# Mutating a minibinder against an ArsR-type helix-turn-helix protein

A phenylalanine stands out in the binding site, an aromatic ring among mostly aliphatic neighbours. It belongs to the target, an HTH arsR-type domain-containing protein from the TACK group, and both helices of the starting 64-residue minibinder rest against it.

Target sequence: MGMSETASILKAVGNLNKARIIAHLSKHRGETAEDLAKHLGYPLPTVYKYLRELEVAKMVESETKERKVKRYYPRDFKLEISPEKLMELFEQPSALNLYKAKSGDNDAKRLNEVISKAKSGRMTYRQAASTLGISYYEFILLLEEIDAADE

Starting binder: MTNKEKVRRLAEAYQRVAGDRSLEELDEPDLRAALRIMSELGDVLNAQIAAEASAGGLSPRRHQ

The predicted pose of the binder on its target:
Amino acid sequence: MGMSETASILKAVGNLNKARIIAHLSKHRGETAEDLAKHLGYPLPTVYKYLRELEVAKMVESETKERKVKRYYPRDFKLEISPEKLMELFEQPSALNLYKAKSGDNDAKRLNEVISKAKSGRMTYRQAASTLGISYYEFILLLEEIDAADE
Amino acid sequence: MTNKEKVRRLAEAYQRVAGDRSLEELDEPDLRAALRIMSELGDVLNAQIAAEASAGGLSPRRHQ
Repeated sequence: MGMSETASILKAVGNLNKARIIAHLSKHRGETAEDLAKHLGYPLPTVYKYLRELEVAKMVESETKERKVKRYYPRDFKLEISPEKLMELFEQPSALNLYKAKSGDNDAKRLNEVISKAKSGRMTYRQAASTLGISYYEFILLLEEIDAADE
Repeated sequence: MTNKEKVRRLAEAYQRVAGDRSLEELDEPDLRAALRIMSELGDVLNAQIAAEASAGGLSPRRHQ
């Protein structure tokens, strides 16, 4: 489960009204948006908005029947909220490790010089990336990783 | 504070409030706190996604 999916689930469940929609559908599968609005006491436009957000997060599914009425069903999902599990979202192959793999060697002095120049404005971030033989995006990730480690 | 550190601290706060209990097992104050923490975690992760997306264009410091 990636960072984007995790954020979507957290925003969905962290909203009391959306959490109540999920809980209701767990007991009453196949309700329409009108059913939900009526039973939960929410405005229909609000229910449509929440259902779209829940579908994006893959927490509910919909099925359109012959009369073109959408019915909604909960999906199974598992989300562990612990420091260890959520830190895994930031422990993708690190920019530093990707740099080491591309270079075939770790030259800490050169890396530190280029980073120092980029941070001081003596070199642009694009020039720094080119100097290190990596993409601009890889350099930005490398900077963020190093800044996080300084704490 | 980095977004990574914010997520770690929020996850720790969630564990203090809820432990291993499901949301159904929490009383009203703990439930409200847990849901707030989940929303804040989502906000921080979305901020991180946005920062990574913008890293290809401008220095993050220009827009504050």

All structures and binding effects here are computed, not measured in a laboratory. Each variant mutates the incumbent, the best binder so far, and is compared with it.

## 1. R8G+I49F

Does R8G+I49F bring about stronger binding than the starting design?

Result: No, predicted binding weakens greatly, and the starting design stays. Binder Arg8 lies against target Met87, which glycine only grazes. Binder Ile49 meets target Met3 and Ser4, whereas phenylalanine meets Glu145 instead. The binder repositions, losing its Ser39 hydrogen bond to target Lys11, while its Ala50 and Leu58 find new partners. Helix-destabilising glycine or the bulky ring could be responsible.

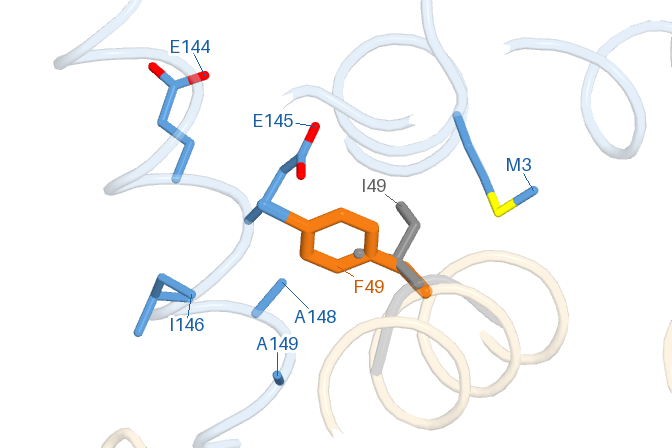
I49F near target Met3, Glu145 and Ala149, with the old binder overlaid on the new pose, the old side chain gray, the new one orange and target residues blue. The close-ups each come from a single predicted structure, whose polar contacts are dashed; the text goes by what most predictions agree on, which may be fewer bonds.

## 2. E12K+L58F

How does E12K+L58F affect the binder?

Result: It probably matches the incumbent and is not kept. Binder Glu12, in helix 1, touches target Pro83, and lysine hardly does. Binder loop position 58 has no lasting partner as either leucine or phenylalanine. Neither position appears to contribute much in this pose.

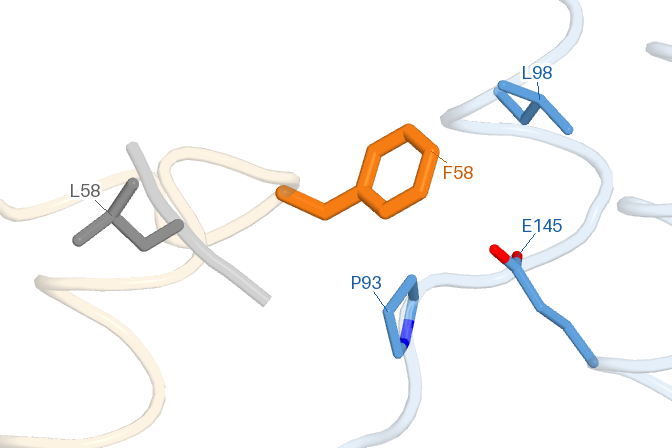
L58F near target Pro93, Leu98 and Glu145, with the old binder overlaid on the new pose.

## 3. A53L

In which direction does A53L shift affinity?

Result: Upward; predicted affinity rises, and this variant becomes the incumbent. Binder Ala53, in helix 2, has no persistent contact, but leucine reaches target Leu96 and Ile146. The binder settles differently, bringing its Ile49, Ala50 and Leu58 against target Glu145, Ala149 and Leu111, respectively. The longer nonpolar side chain plausibly anchors the helix to a hydrophobic patch that alanine cannot reach.

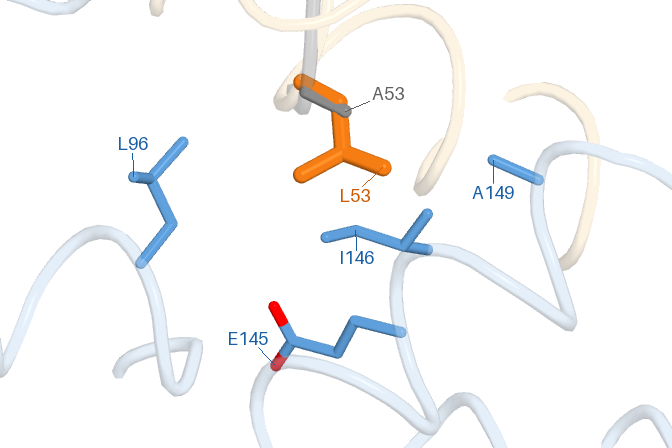
A53L beside target Leu96 and Ile146, with the old binder overlaid on the new pose.

## 4. R62K

What verdict would you give R62K?

Result: Neutral; predicted binding is flat, and the incumbent stands. Arg62, in the binder's tail, hydrogen-bonds to the backbone of target Ala149. Lysine keeps the charge but only brushes target Lys119 and Asp150. A hydrogen bond from a presumably mobile tail seems to be worth little.

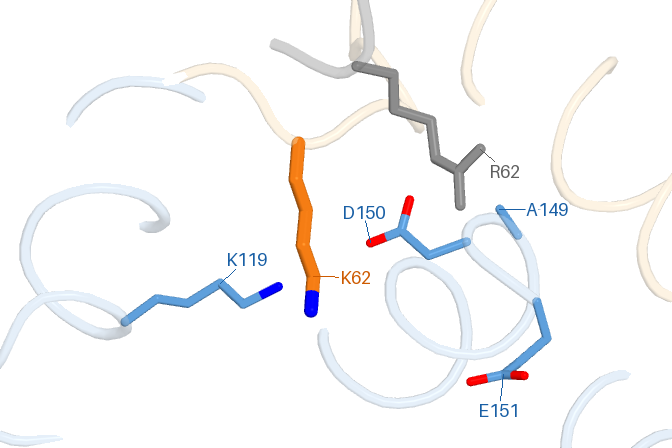
R62K near target Lys119, Ala149 and Asp150.

## 5. L35F

Does L35F weaken or strengthen the binder's grip?

Result: It weakens the predicted grip and is discarded. Binder Leu35, in helix 2, nestles against target Val13, Gly14, Leu16 and Ala19. Phenylalanine retains only Leu16. Both side chains are hydrophobic, so shape is the likely issue: a flat, rigid ring follows this surface less closely than branched leucine.

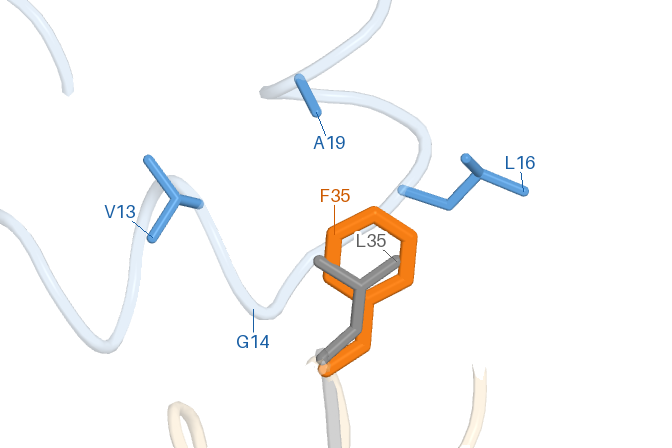
L35F beside target Val13, Gly14, Leu16 and Ala19.

## 6. Y14Q+L58F

Does Y14Q+L58F bind more strongly than the incumbent?

Result: No, predicted binding weakens, so the pair is dropped. Binder position 14, in helix 1, still touches target Ile81, though glutamine offers less nonpolar surface than tyrosine. Binder Leu58 now sits against target Leu96, Leu111 and Asn112; phenylalanine gives up Leu96 and adds Ile115 and Ile146. Because position 58 is now engaged, variant 2 does not clear L58F, and either mutation may be at fault.

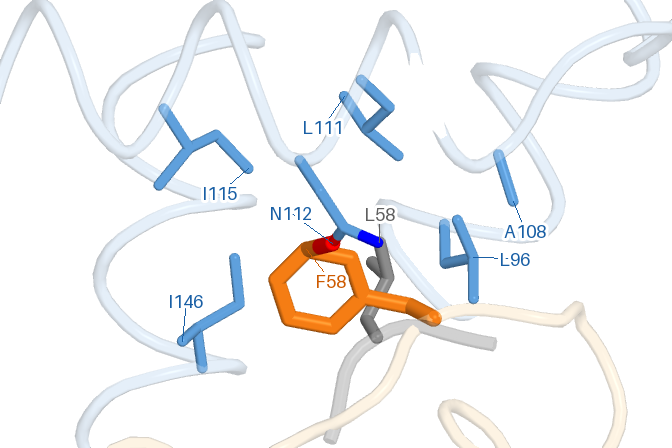
L58F among target Leu96, Leu111, Asn112, Ile115 and Ile146.

## 7. A11W+E12S

How does A11W+E12S compare with the incumbent?

Result: It probably underperforms by a wide margin and is set aside. Binder Ala11, in helix 1, lies against target Ser82 and Pro83. Tryptophan also reaches Ile81, while binder Ser12 lets go of Pro83. The binder's Tyr14, Gln15 and Leu35 lose target Ile81, Ser82 and Val13, respectively. This suggests that the large indole crowds out its neighbours, although its effect is not isolated.

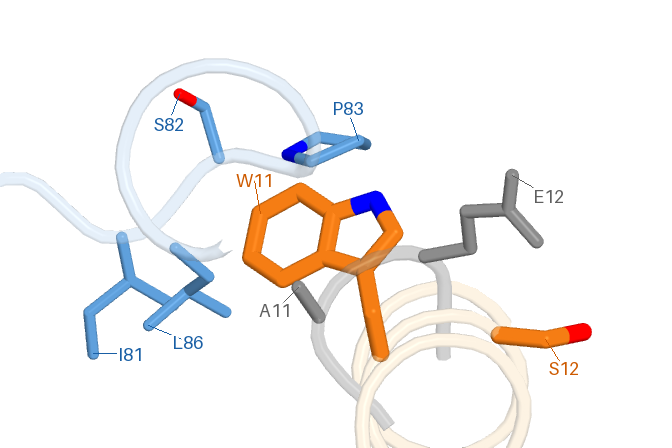
A11W+E12S near target Ile81, Ser82, Pro83 and Leu86.

## 8. S22G+M38L

Which way does S22G+M38L move affinity?

Result: Downward; affinity likely drops, and the incumbent remains. Binder loop position 22 stays clear of the target. In helix 2, binder Met38 spans target Leu10, Val13 and Ile81. Leucine misses Val13, and binder Leu35 loses it too. Methionine's flexible reach may suit this pocket better, though a loop loosened by glycine could also contribute.

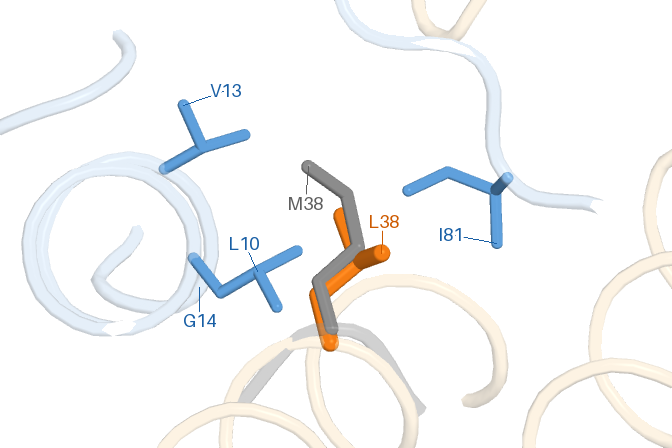
M38L beside target Leu10, Val13 and Ile81.

## 9. L45W

What is your verdict on L45W?

Result: Strongly unfavourable; predicted binding falls steeply, and the mutation is rejected. Binder Leu45, in helix 2, occupies a pocket formed by target Met3, Thr6, Ala7, Leu89 and Phe90. Tryptophan keeps these and adds Leu10 and Leu86. Despite further gains elsewhere, binder Ala11 loses target Ser82, and binder Asp43 no longer rests against target Lys11. The ring is probably too large to let the surrounding interface seat well.

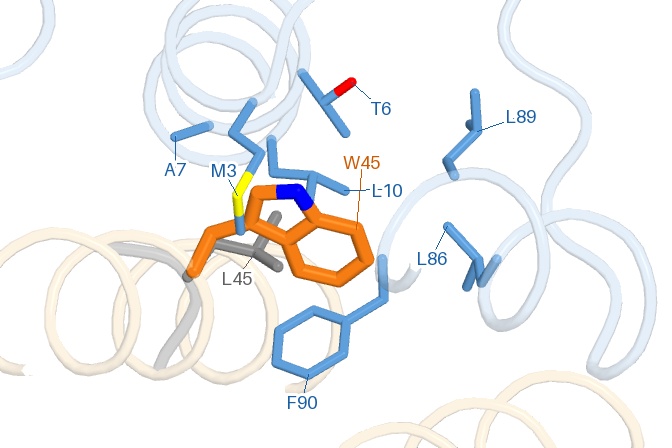
L45W among target Met3, Ala7, Leu10, Leu86, Leu89 and Phe90.

## 10. E24R

Does E24R loosen or tighten the binder's hold?

Result: It loosens the predicted hold and is not adopted. Binder Glu24, in the loop between the helices, only skims target Ala23. Arginine hydrogen-bonds to that residue's backbone but also comes up against target Lys27. Repulsion between the positive charges likely outweighs the new bond.

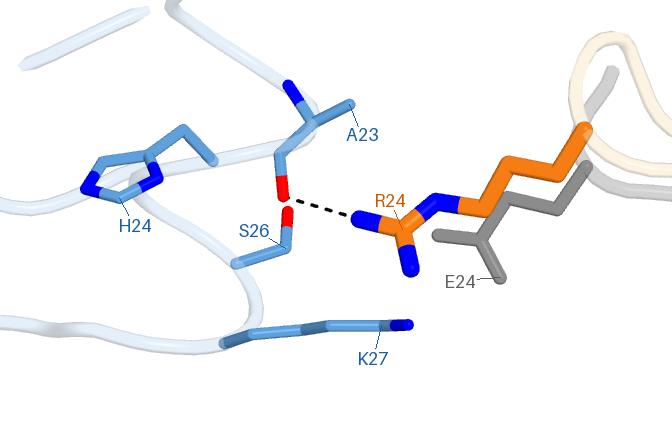
E24R near target Ala23 and Lys27.

## 11. K4L+L35E

Does K4L+L35E produce stronger binding?

Result: No, predicted binding weakens, leaving the incumbent in place. Leucine at binder position 4, in helix 1, keeps target Met87 and Phe90 but forfeits lysine's salt bridge to target Glu91. Glutamate at binder position 35 trades target Val13 and Ala19 for Asn15, putting a charge on a largely nonpolar surface. L35F loses the same partners, which hints at their importance, but the missing salt bridge may also matter.

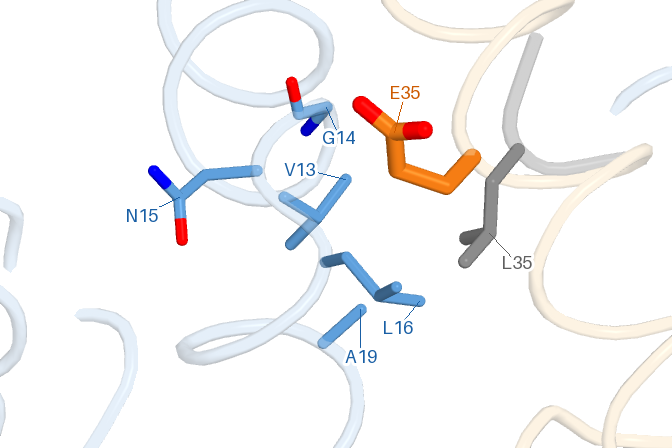
L35E beside target Val13, Gly14, Asn15, Leu16 and Ala19.

## 12. Q15D

How does Q15D affect the binder?

Result: It probably performs like the incumbent, which is retained. Binder Gln15, in helix 1, touches target Ser82 and Pro83, and the shorter aspartate holds neither. These contacts appear to be dispensable.

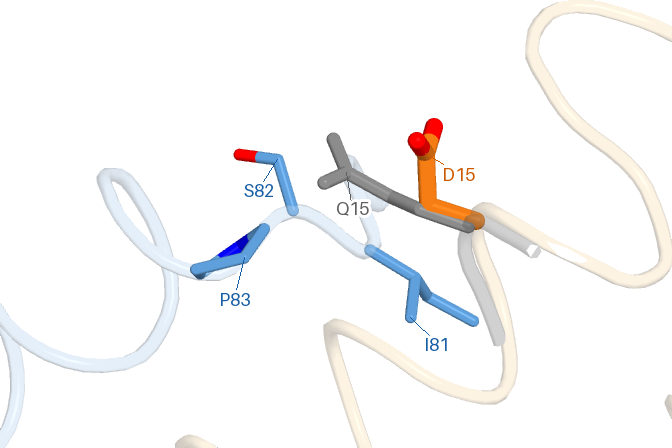
Q15D near target Ile81, Ser82 and Pro83.

## 13. E12W+L45F

In which direction does E12W+L45F shift affinity?

Result: Sharply downward, by prediction, so neither mutation is kept. Binder Trp12 touches target Pro83, as glutamate does. Binder Phe45 adds target Leu10 to leucine's partners. Contacts rearrange elsewhere: binder Ala11 and Gln15 lose target Ser82, and binder Met38 loses target Ile81. The resemblance to L45W points to an overfilled pocket, though E12W may share the blame.

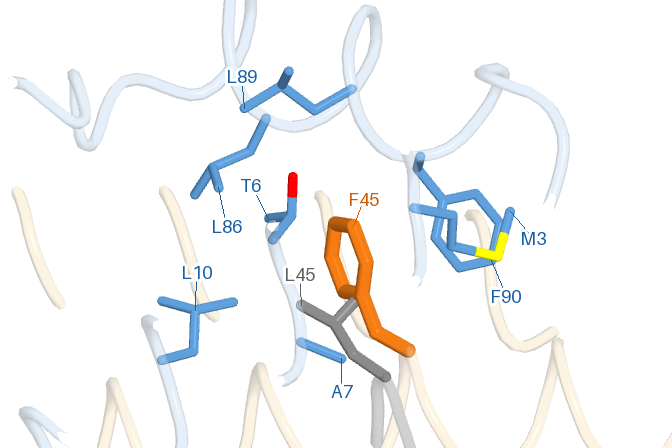
L45F among target Met3, Ala7, Leu10, Leu89 and Phe90.

## 14. N46K+L58I

What verdict does N46K+L58I earn?

Result: Favourable; predicted binding goes up, and the pair joins A53L in the new incumbent. Binder Asn46, in helix 2, makes only glancing contacts. Lysine lies along target Lys11 and Glu151 and hydrogen-bonds to the backbone of Glu151. Binder Ile58 keeps target Leu96 and Leu111 while exchanging polar Asn112 for nonpolar Ile146. Binder Arg61 gains a salt bridge to target Asp150, though binder Ala50 loses target Ala149. Lysine's reach, isoleucine's fit or both could explain the gain.

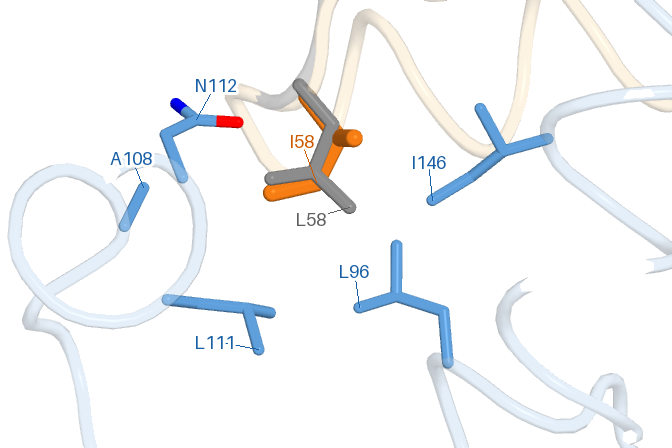
L58I among target Leu96, Leu111, Asn112 and Ile146.

## 15. R62Q

Does R62Q weaken or strengthen the grip?

Result: Neither; the predicted grip is essentially unchanged, and Arg62 stays. In this incumbent, binder position 62 has no stable partner as arginine or glutamine. Together with R62K, this suggests a tolerant position.

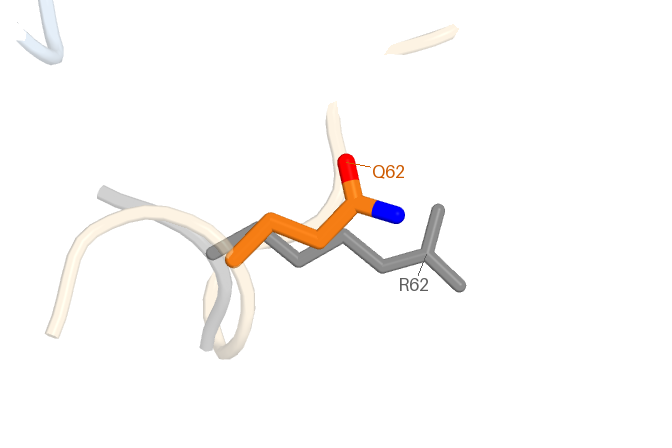
R62Q, with no target residue close enough to be drawn.

## 16. V7A+H63R

Does V7A+H63R bring about stronger binding?

Result: No; predicted binding matches the incumbent, which stays. Binder Val7, in helix 1, meets target Leu86, Met87 and Phe90, while alanine keeps only Phe90. In the binder's tail, His63 rests on target Ile115, Ser116 and Lys119, and arginine leaves them. Binder Lys46 also loses target Glu151. Binder Leu41 and Leu45 gain target Leu10 and Leu86, respectively, but the contacts do not clearly explain why so many losses cost so little.

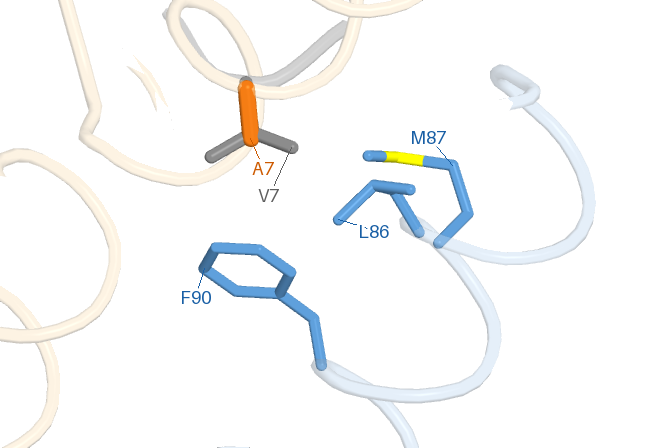
V7A beside target Leu86, Met87 and Phe90.

## The final design

The best design is variant 14, carrying N46K+A53L+L58I. It is predicted to bind far better than the starting design, and its interface is modelled with confidence.

Final binder: MTNKEKVRRLAEAYQRVAGDRSLEELDEPDLRAALRIMSELGDVLKAQIAAELSAGGISPRRHQ

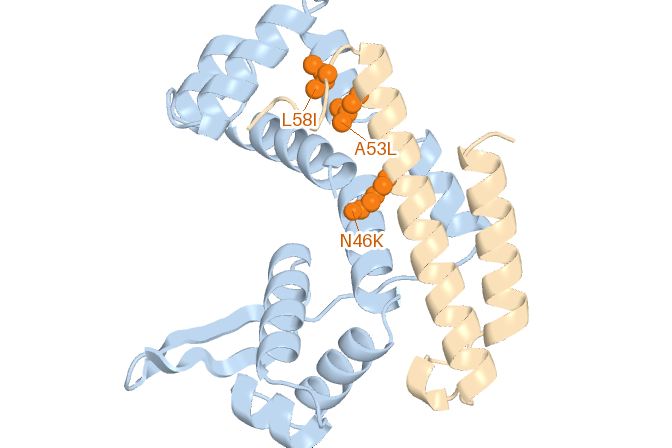
The final complex, with the target pale blue, the binder pale orange and the side chains that differ from the start as orange spheres.

## What this target wants

The predictions favour medium-sized nonpolar side chains along the binder's helix 2: Leu35 against target Val13 and Leu16, probably Met38 against target Leu10, Val13 and Ile81, and Leu45 beside target Phe90. Binder Leu53 extends this surface to target Leu96 and Ile146 and is the clearest single gain. Binder Lys46 and Ile58 are favoured as a pair.

Binder Ser39 and Asp43 supply polar partners for target Lys11, although neither is tested directly. Keeping binder Arg8, Ala11, Tyr14 and Ile49 is prudent, on evidence from paired mutations only, while binder positions 15 and 62 appear tolerant.

The predictions argue against aromatic rings at binder positions 35 and 45, probably also at 11 and 49, and against a positive charge at binder position 24, near target Lys27. They favour reaching unused hydrophobic surface over forcing more bulk into occupied pockets.